# Substitutions in a minibinder against a thiol:disulfide interchange protein

The target was a thiol:disulfide interchange protein from Flavobacteriales.

Target sequence: MKKLILGVALCVATMGFSQKTMPSMKLKSLQGKTFSLTDGFNEKDRFYIFSFWATWCVPCIEELESFNELKEDWASKLNYQIVPVSIDDSRGARRIKPLVNGKGWEYDPILLDSNQALKRKLGIANPPYLVIVKNGEVIKTLSGMEPGGAERLLQELSEMK

Starting minibinder sequence: DSEEEFIEAVKKRMEELGIKLPEYYSSFLEEQIKEFYDRLSKEKTSFDDDDIYDFLVELSFAVIDKRKEERRQ

The predicted pose of the binder on its target:
């Protein structure tokens, strides 16, 4: 009854997970310095939370404000750094500094993806989007957060040790 | 350019950018647009895309402050 057709070796790439790393790219910061996404963020056992945002993105700004409010309490609980990455175009990037000053944010660096090349390379559709990196590896990504999500993330990362 | 044209331009840009506010914020949004346009029209006779993005930044602050006030009450 059965024709032996095509024992199609679906080479099932179900082992599925290759190691993910940040692209080998350089971005300028708001402060005028150039950062390698790999060499610039490679302190051992430090969580780097790349936060993709824009000045027109209400939930992004709420997320960064939440991380800012948590900073004092969490500085001794977790070895981490929030690295905001703006997807505002070159014209819109002029709004970043007034916004940051108006909110009293001290994030440094704030990276500029003004041509959205990094956003496209990572396949990010809409901010907010988080990429968490530790020891050169992307360990987690998040698109959007529920209320209280910033602290839940920091708690989760602290448990990963 | 008119207030109605500015309102329409802002709402169109919000849709293009995927900015959605809950329906119960609709009167708050209209108040924010009107207040911004009142200031803008005293300085300029027409608006451009920069003015729309300036408004969206102000809207972000206003929404965040409103949500903080609601949580306290």
């Amino acid at each position: 009854m059965k024709k032996l057709i095509l024992g199609v070796a679906l080479c099932v790439a179900t082992m599925g997970f290759s190691q993910k790393t940040m692209p080998s790219m350089k971005l300028k910061s708001l402060q005028g310095k150039t950062f390698s996404l790999t060499d610039g963020f490679n302190e051992k056992d430090r969580f780097y939370i790349f936060s993709f945002w824009a000045t027109w993105c209400v939930p992004c700004i709420e997320e960064l404000e939440s991380f800012n409010e948590l900073k004092e309490d969490w500085a001794s609980k977790l070895n981490y750094q929030i690295v905001p990455v703006s997807i505002d175009d070159s014209r819109g990037a002029r709004r970043i500094k007034p916004l940051v000053n108006g909110k009293g944010w001290e994030y440094d660096p704030i990276l500029l993806d003004s041509n959205q090349a990094l956003k496209r390379k990572l396949g990010i559709a809409n901010p907010p989007y988080l990429v968490i990196v530790k020891n050169g590896e992307v360990i987690k990504t998040l698109s959007g957060m529920e209320p209280g999500g910033a602290e839940r993330l920091l708690q989760e990362l602290s448990e990963m040790k | 350019d008119s207030e109605e044209e500015f309102i329409e331009a802002v709402k169109k840009r919000m849709e293009e950018l995927g900015i959605k506010l809950p329906e119960y914020y609709s009167s708050f949004l209209e108040e924010q647009i009107k207040e911004f346009y009142d200031r803008l029209s005293k300085e300029k006779t027409s608006f451009d895309d920069d003015d729309i993005y300036d408004f969206l930044v102000e809207l972000s602050f206003a929404v965040i402050d409103k949500r903080k006030e609601e949580r306290r009450q």

All structures and binding effects here were computed, not measured, and would need experimental confirmation.

1. The first design put tyrosine in place of both Arg67 and Lys68 in helix 3 of the starting binder, the initial working design. Arg67 had formed a salt bridge with target Glu62, while Lys68 had paired with target Glu65 and Glu69, near the like charge of target Lys103. With the tyrosines introduced, predicted affinity fell. The binder could no longer be placed reliably, perhaps because neutral rings could not replace the charge pairing with these glutamates.

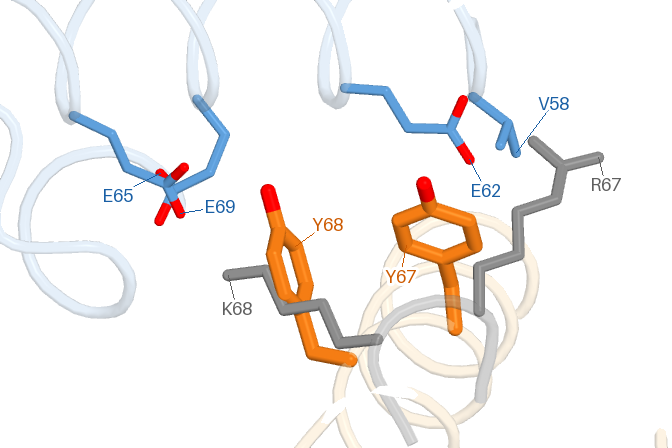
Tyrosine in place of binder Arg67 and Lys68, with old side chains in gray, new ones in orange, and target Val58, Glu62, Glu65 and Glu69 in blue. Dashes in these pictures mark polar contacts in a single prediction; only those that persist from model to model count as bonds in the text.

2. Next came glutamine in place of Tyr53 and isoleucine in place of Val63, both in helix 3. Tyr53 had rested against target Trp56 and Arg95, and Val63 against target Val58. The variant was predicted to associate about as readily as the working design and was not kept. Gln53 only grazed target Trp56, Ile63 still met target Val58, and binder Asp50 and Ile64 each lost some contact. The larger isoleucine may have offset these losses, but neither substitution was tested alone.

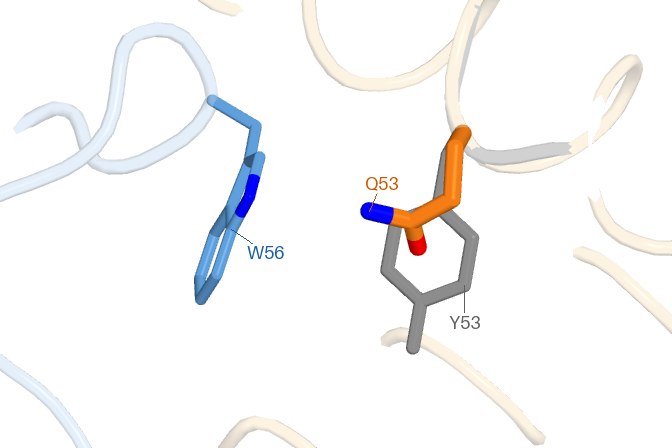
Glutamine in place of binder Tyr53 beside target Trp56, with the old binder laid onto the new pose.

3. Asparagine went in place of Ser60, a helix 3 residue that touched target Val58. This binder underperformed the working design in predicted binding. No dependable bound arrangement emerged, so crowding by the longer amide was only a possible explanation.

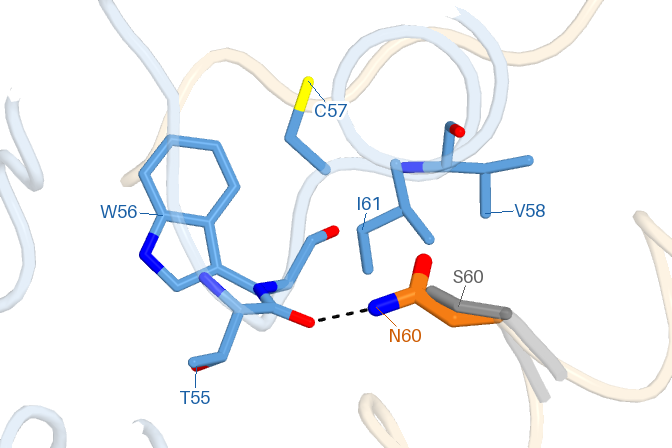
Asparagine in place of binder Ser60, with target Thr55, Trp56 and Val58.

4. Helix 3 received asparagine in place of Ile64 and histidine in place of Arg67. Ile64 had lain against target Ile61 and Glu62, and Arg67 had paired with that same glutamate. The computed bottom line was essentially unaffected binding, and the working design stayed. Asn64 still touched target Ile61 and hydrogen-bonded to target Lys103, while His67 hydrogen-bonded to target Glu62. Binder Asp65 and Arg71 gained salt bridges to target Lys103 and Glu69, respectively. These polar contacts plausibly balanced what was lost.

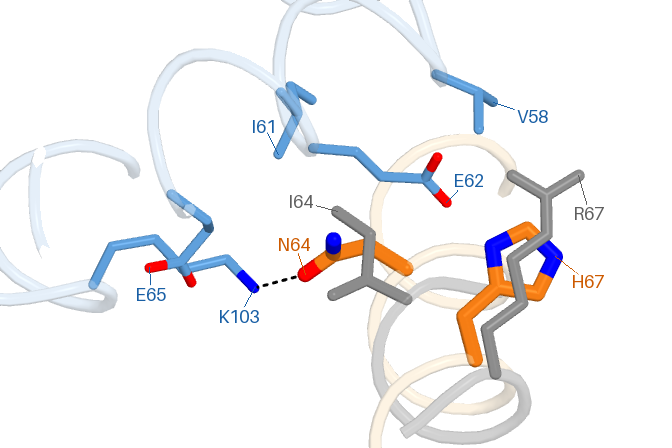
Asparagine in place of binder Ile64 and histidine in place of Arg67, with target Ile61, Glu62 and Lys103.

5. This design had arginine in place of Leu56 and serine in place of Val63, helix 3 residues that had contacted target Trp56 and Val58, respectively. Relative to the working design, it was expected to bind worse. Its position on the target was uncertain. Charged or polar groups probably suited this nonpolar patch poorly, though either substitution could have been responsible.

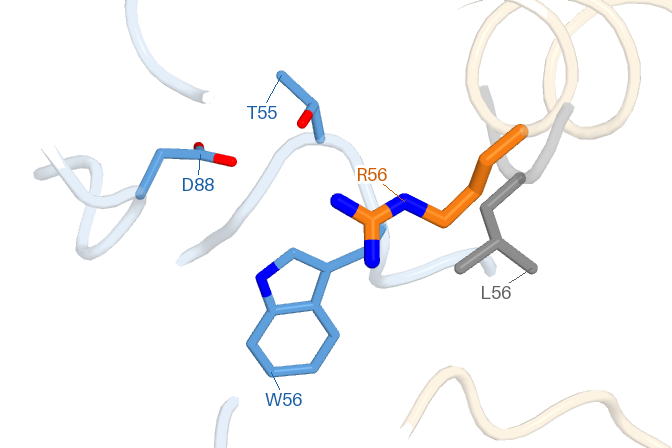
Arginine in place of binder Leu56, with target Thr55, Trp56 and Asp88.

6. In helix 1, isoleucine went in place of Leu17, which had leaned on target Trp56. Modelled binding worsened, and the complex had no clear geometry. Isoleucine is as large as leucine but branches nearer the backbone, so shape or a weaker preference for helices may have mattered.

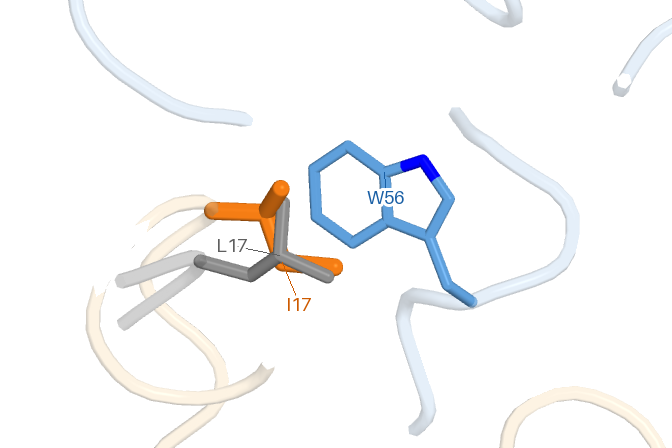
Isoleucine in place of binder Leu17, beside target Trp56.

7. Tyrosine in place of Leu17 altered the same contact with target Trp56. With this substitution, predicted affinity rose sharply, and the variant became the working design. Tyr17 still lay against the tryptophan, where a broad aromatic ring may have fitted better than leucine or isoleucine. The interface also shifted. Binder Asp50 lost a backbone hydrogen bond with target Arg95, and binder Phe61 and Ile64 lost touch with target Lys103 and Glu62, respectively. Binder Tyr53 and Ser60, however, now made hydrogen bonds to the target, so better overall seating may have contributed.

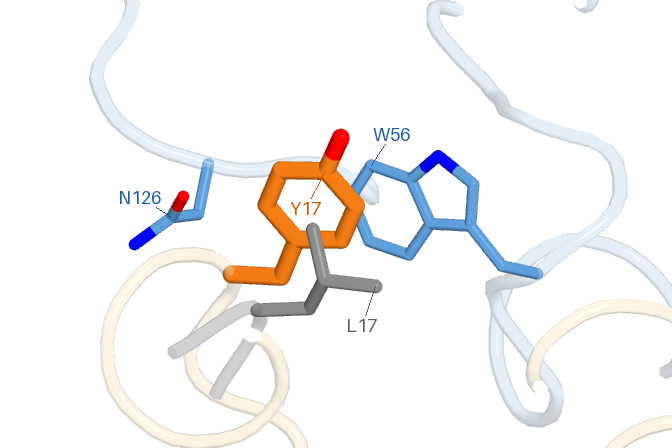
Tyrosine in place of binder Leu17, with target Trp56 and Asn126.

8. With Tyr17 carried forward, glutamate went in place of binder Leu56, which by now only brushed target Trp56. The variant was predicted to associate far less readily than the working design. It could not be positioned with confidence. Losing so light a contact seemed insufficient to explain this, and the cost of burying a charge near the tryptophan was a likelier cause, consistent with the earlier arginine.

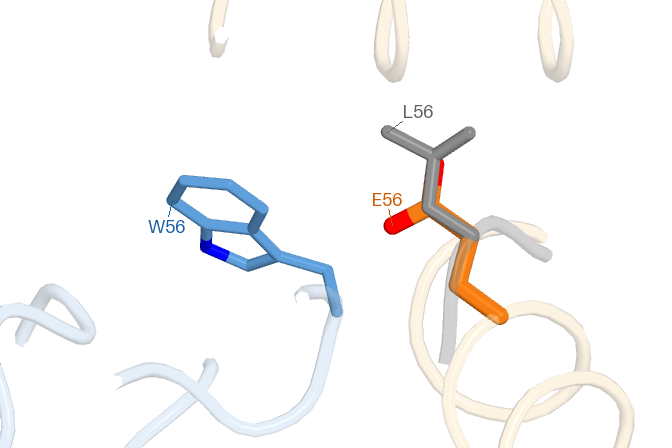
Glutamate in place of binder Leu56, beside target Trp56.

9. Phenylalanine in place of Tyr53 removed a single hydroxyl from the binder. The tyrosine had hydrogen-bonded to target Trp56 and Asp88 and nestled against both, along with target Gly92 and Arg95. In predicted binding, this design fell far short of the working design. No reliable complex emerged, suggesting that the hydroxyl anchored the binder. Glutamine had been tolerated here, but it is also polar and was tried before those hydrogen bonds appeared.

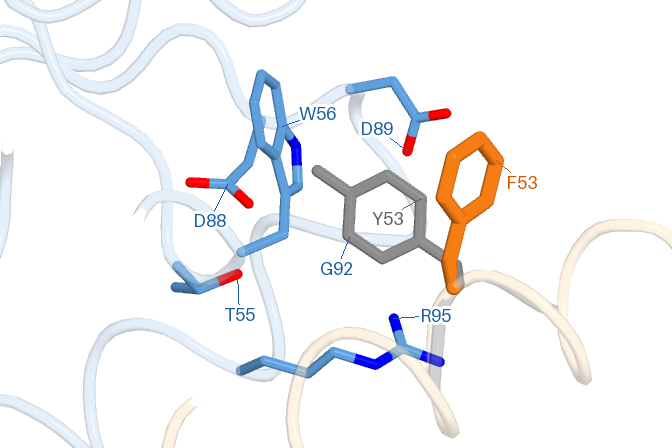
Phenylalanine in place of binder Tyr53, laid onto the earlier design's pose, with target Trp56, Asp88, Gly92 and Arg95.

10. Asparagine in place of Ser60 returned, this time alongside Tyr17. The serine now hydrogen-bonded to the backbone of target Thr55 and touched target Trp56. The prediction came down to much poorer binding. Asn60 kept both interactions and also reached target Val58, so the contacts did not explain the drop. A larger side chain may have strained a close fit.

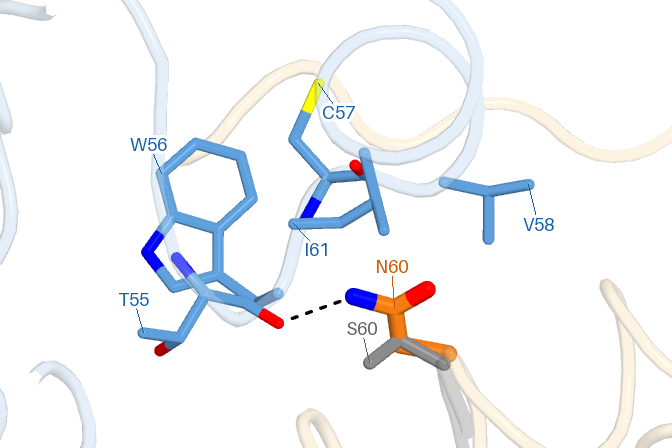
Asparagine in place of Ser60 in the Tyr17 binder, with target Thr55, Trp56 and Val58.

11. Valine in place of Ser60 put a nonpolar group where the serine had met target Thr55 and Trp56. Compared with the working design, it was predicted to bind worse. Val60 touched target Trp56 and Val58 but made no hydrogen bond. Binder Val57 lost contact with target Thr55, while binder Asp49 gained a salt bridge to target Arg91. Valine cost less than asparagine, which had kept the hydrogen bond, so compactness probably mattered here too.

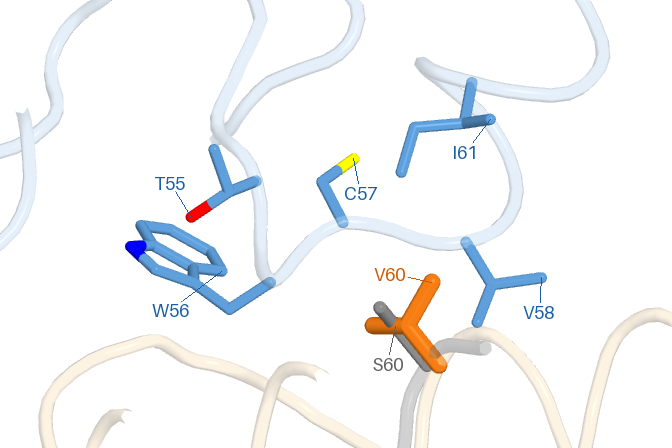
Valine in place of binder Ser60, with target Thr55, Trp56 and Val58.

12. Phenylalanine went in place of both Tyr17 and the nearby loop residue Ile19, each of which had rested on target Trp56. Computed binding worsened greatly. Both new rings still met the tryptophan, but binder Ser60 lost its contact with it and its hydrogen bond to target Thr55. The missing hydroxyl at position 17 or the added bulk at 19 may have displaced helix 3.

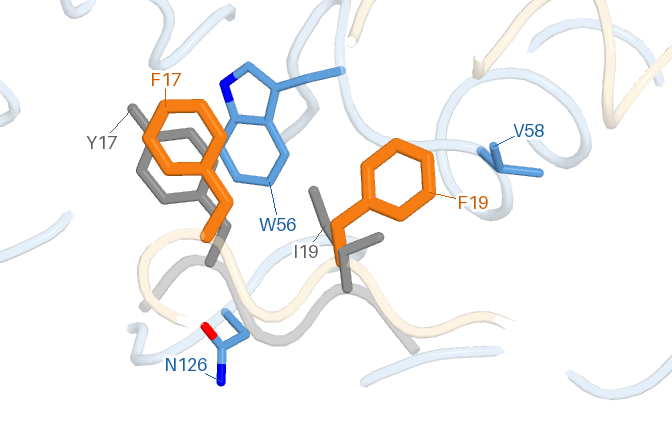
Phenylalanine in place of binder Tyr17 and Ile19, with target Trp56, Val58 and Asn126.

13. This design combined leucine in place of Ile19, which touched target Trp56, with threonine in place of Arg67, which paired with target Glu62. With both introduced, predicted affinity fell steeply. Leu19 stayed against the tryptophan, whereas Thr67 scarcely reached the glutamate. Losing the salt bridge with no hydrogen bond to replace it was a plausible cause, although the altered shape at position 19 could also have counted.

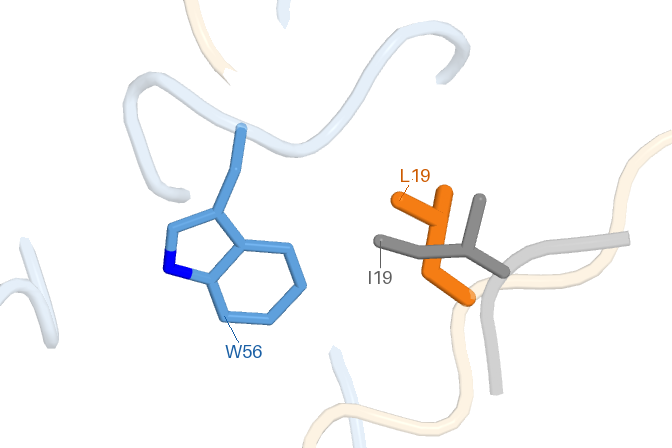
Leucine in place of binder Ile19, beside target Trp56.

14. Asparagine went in place of Gly18, a binder loop residue in glancing contact with target Asn126. The variant was expected to associate about as readily as the working design and was not carried forward. Asn18 made fuller contact with target Asn126, but apparently that added little.

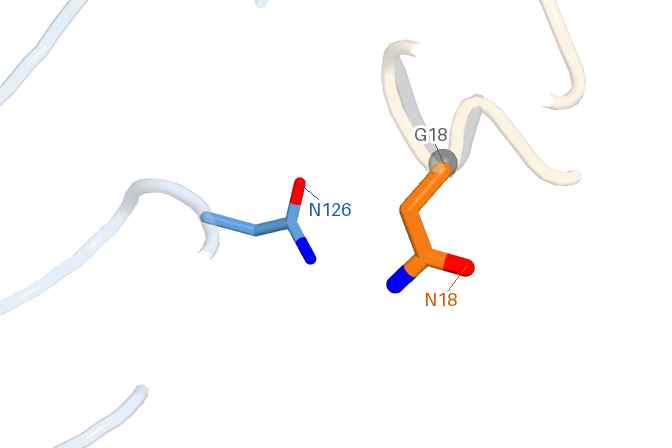
Asparagine in place of binder Gly18, beside target Asn126.

15. Helix 3 took glutamine in place of Asp54 and tryptophan in place of Leu56. Asp54 had formed a salt bridge with target Arg95, and Leu56 had lightly touched target Trp56. This binder was predicted to underperform the working design by a wide margin. Its placement was unresolved, and the lost charge, the bulky ring or both might have been responsible.

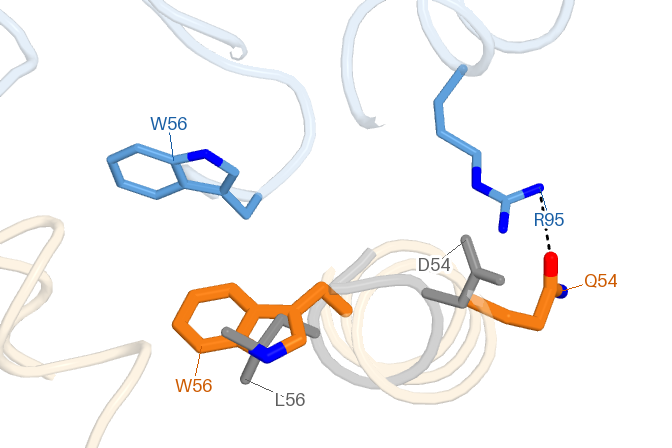
Glutamine in place of binder Asp54 and tryptophan in place of Leu56, with target Trp56 and Arg95.

16. Serine in place of Tyr24 came with lysine in place of Arg67. Tyr24, in helix 2, had made no consistent contact with the target, while Arg67 had formed a salt bridge with target Glu62. The upshot was improved predicted binding, and both substitutions entered the working design. Ser24 likewise made no lasting contact, whereas Lys67 kept the salt bridge and also lay against the glutamate. Lysine may have fitted more snugly, but an indirect effect of Ser24 could not be excluded.

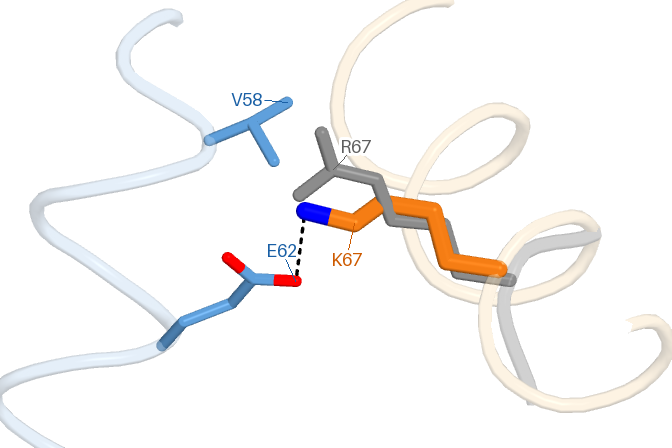
Lysine in place of binder Arg67, with target Val58 and Glu62.

The best design overall was design 16, with tyrosine in place of Leu17, serine in place of Tyr24 and lysine in place of Arg67. It was predicted to bind far better than the starting binder, and its interface was modelled with confidence.

Final sequence: DSEEEFIEAVKKRMEEYGIKLPESYSSFLEEQIKEFYDRLSKEKTSFDDDDIYDFLVELSFAVIDKKKEERRQ

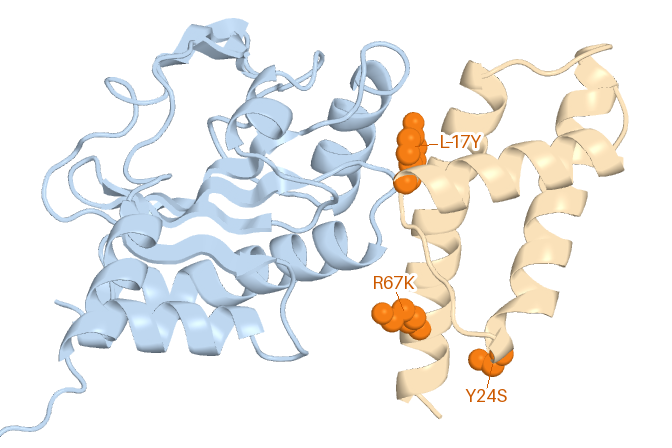
The whole final complex, with the target in pale blue, the binder in pale orange and the side chains that differ from the start as orange spheres.

The predictions favored a binder that surrounded target Trp56. That meant tyrosine at binder position 17, isoleucine at 19 (changed only in paired substitutions), a tyrosine at 53 able to hydrogen-bond to target Trp56 and Asp88, and a small serine at 60 against the backbone of target Thr55. Farther along helix 3, nonpolar Phe61, Val63 and Ile64 covered target Leu99, Val58 and Ile61, although asparagine was tolerated at 64 in one pairing.

On either side, the predictions favored complementary charges. Binder Asp49, Asp50 and Asp54 met target Arg91, Arg94 and Arg95, while binder position 67 suited a side chain able to bond with target Glu62, lysine in the best design. They disfavored isoleucine at binder position 17, phenylalanine at 53, larger residues at 60 and a charge at 56. Less certainly, since the evidence came from paired substitutions, they also argued against tryptophan at 56, a neutral residue at 54, and tyrosine or threonine at 67.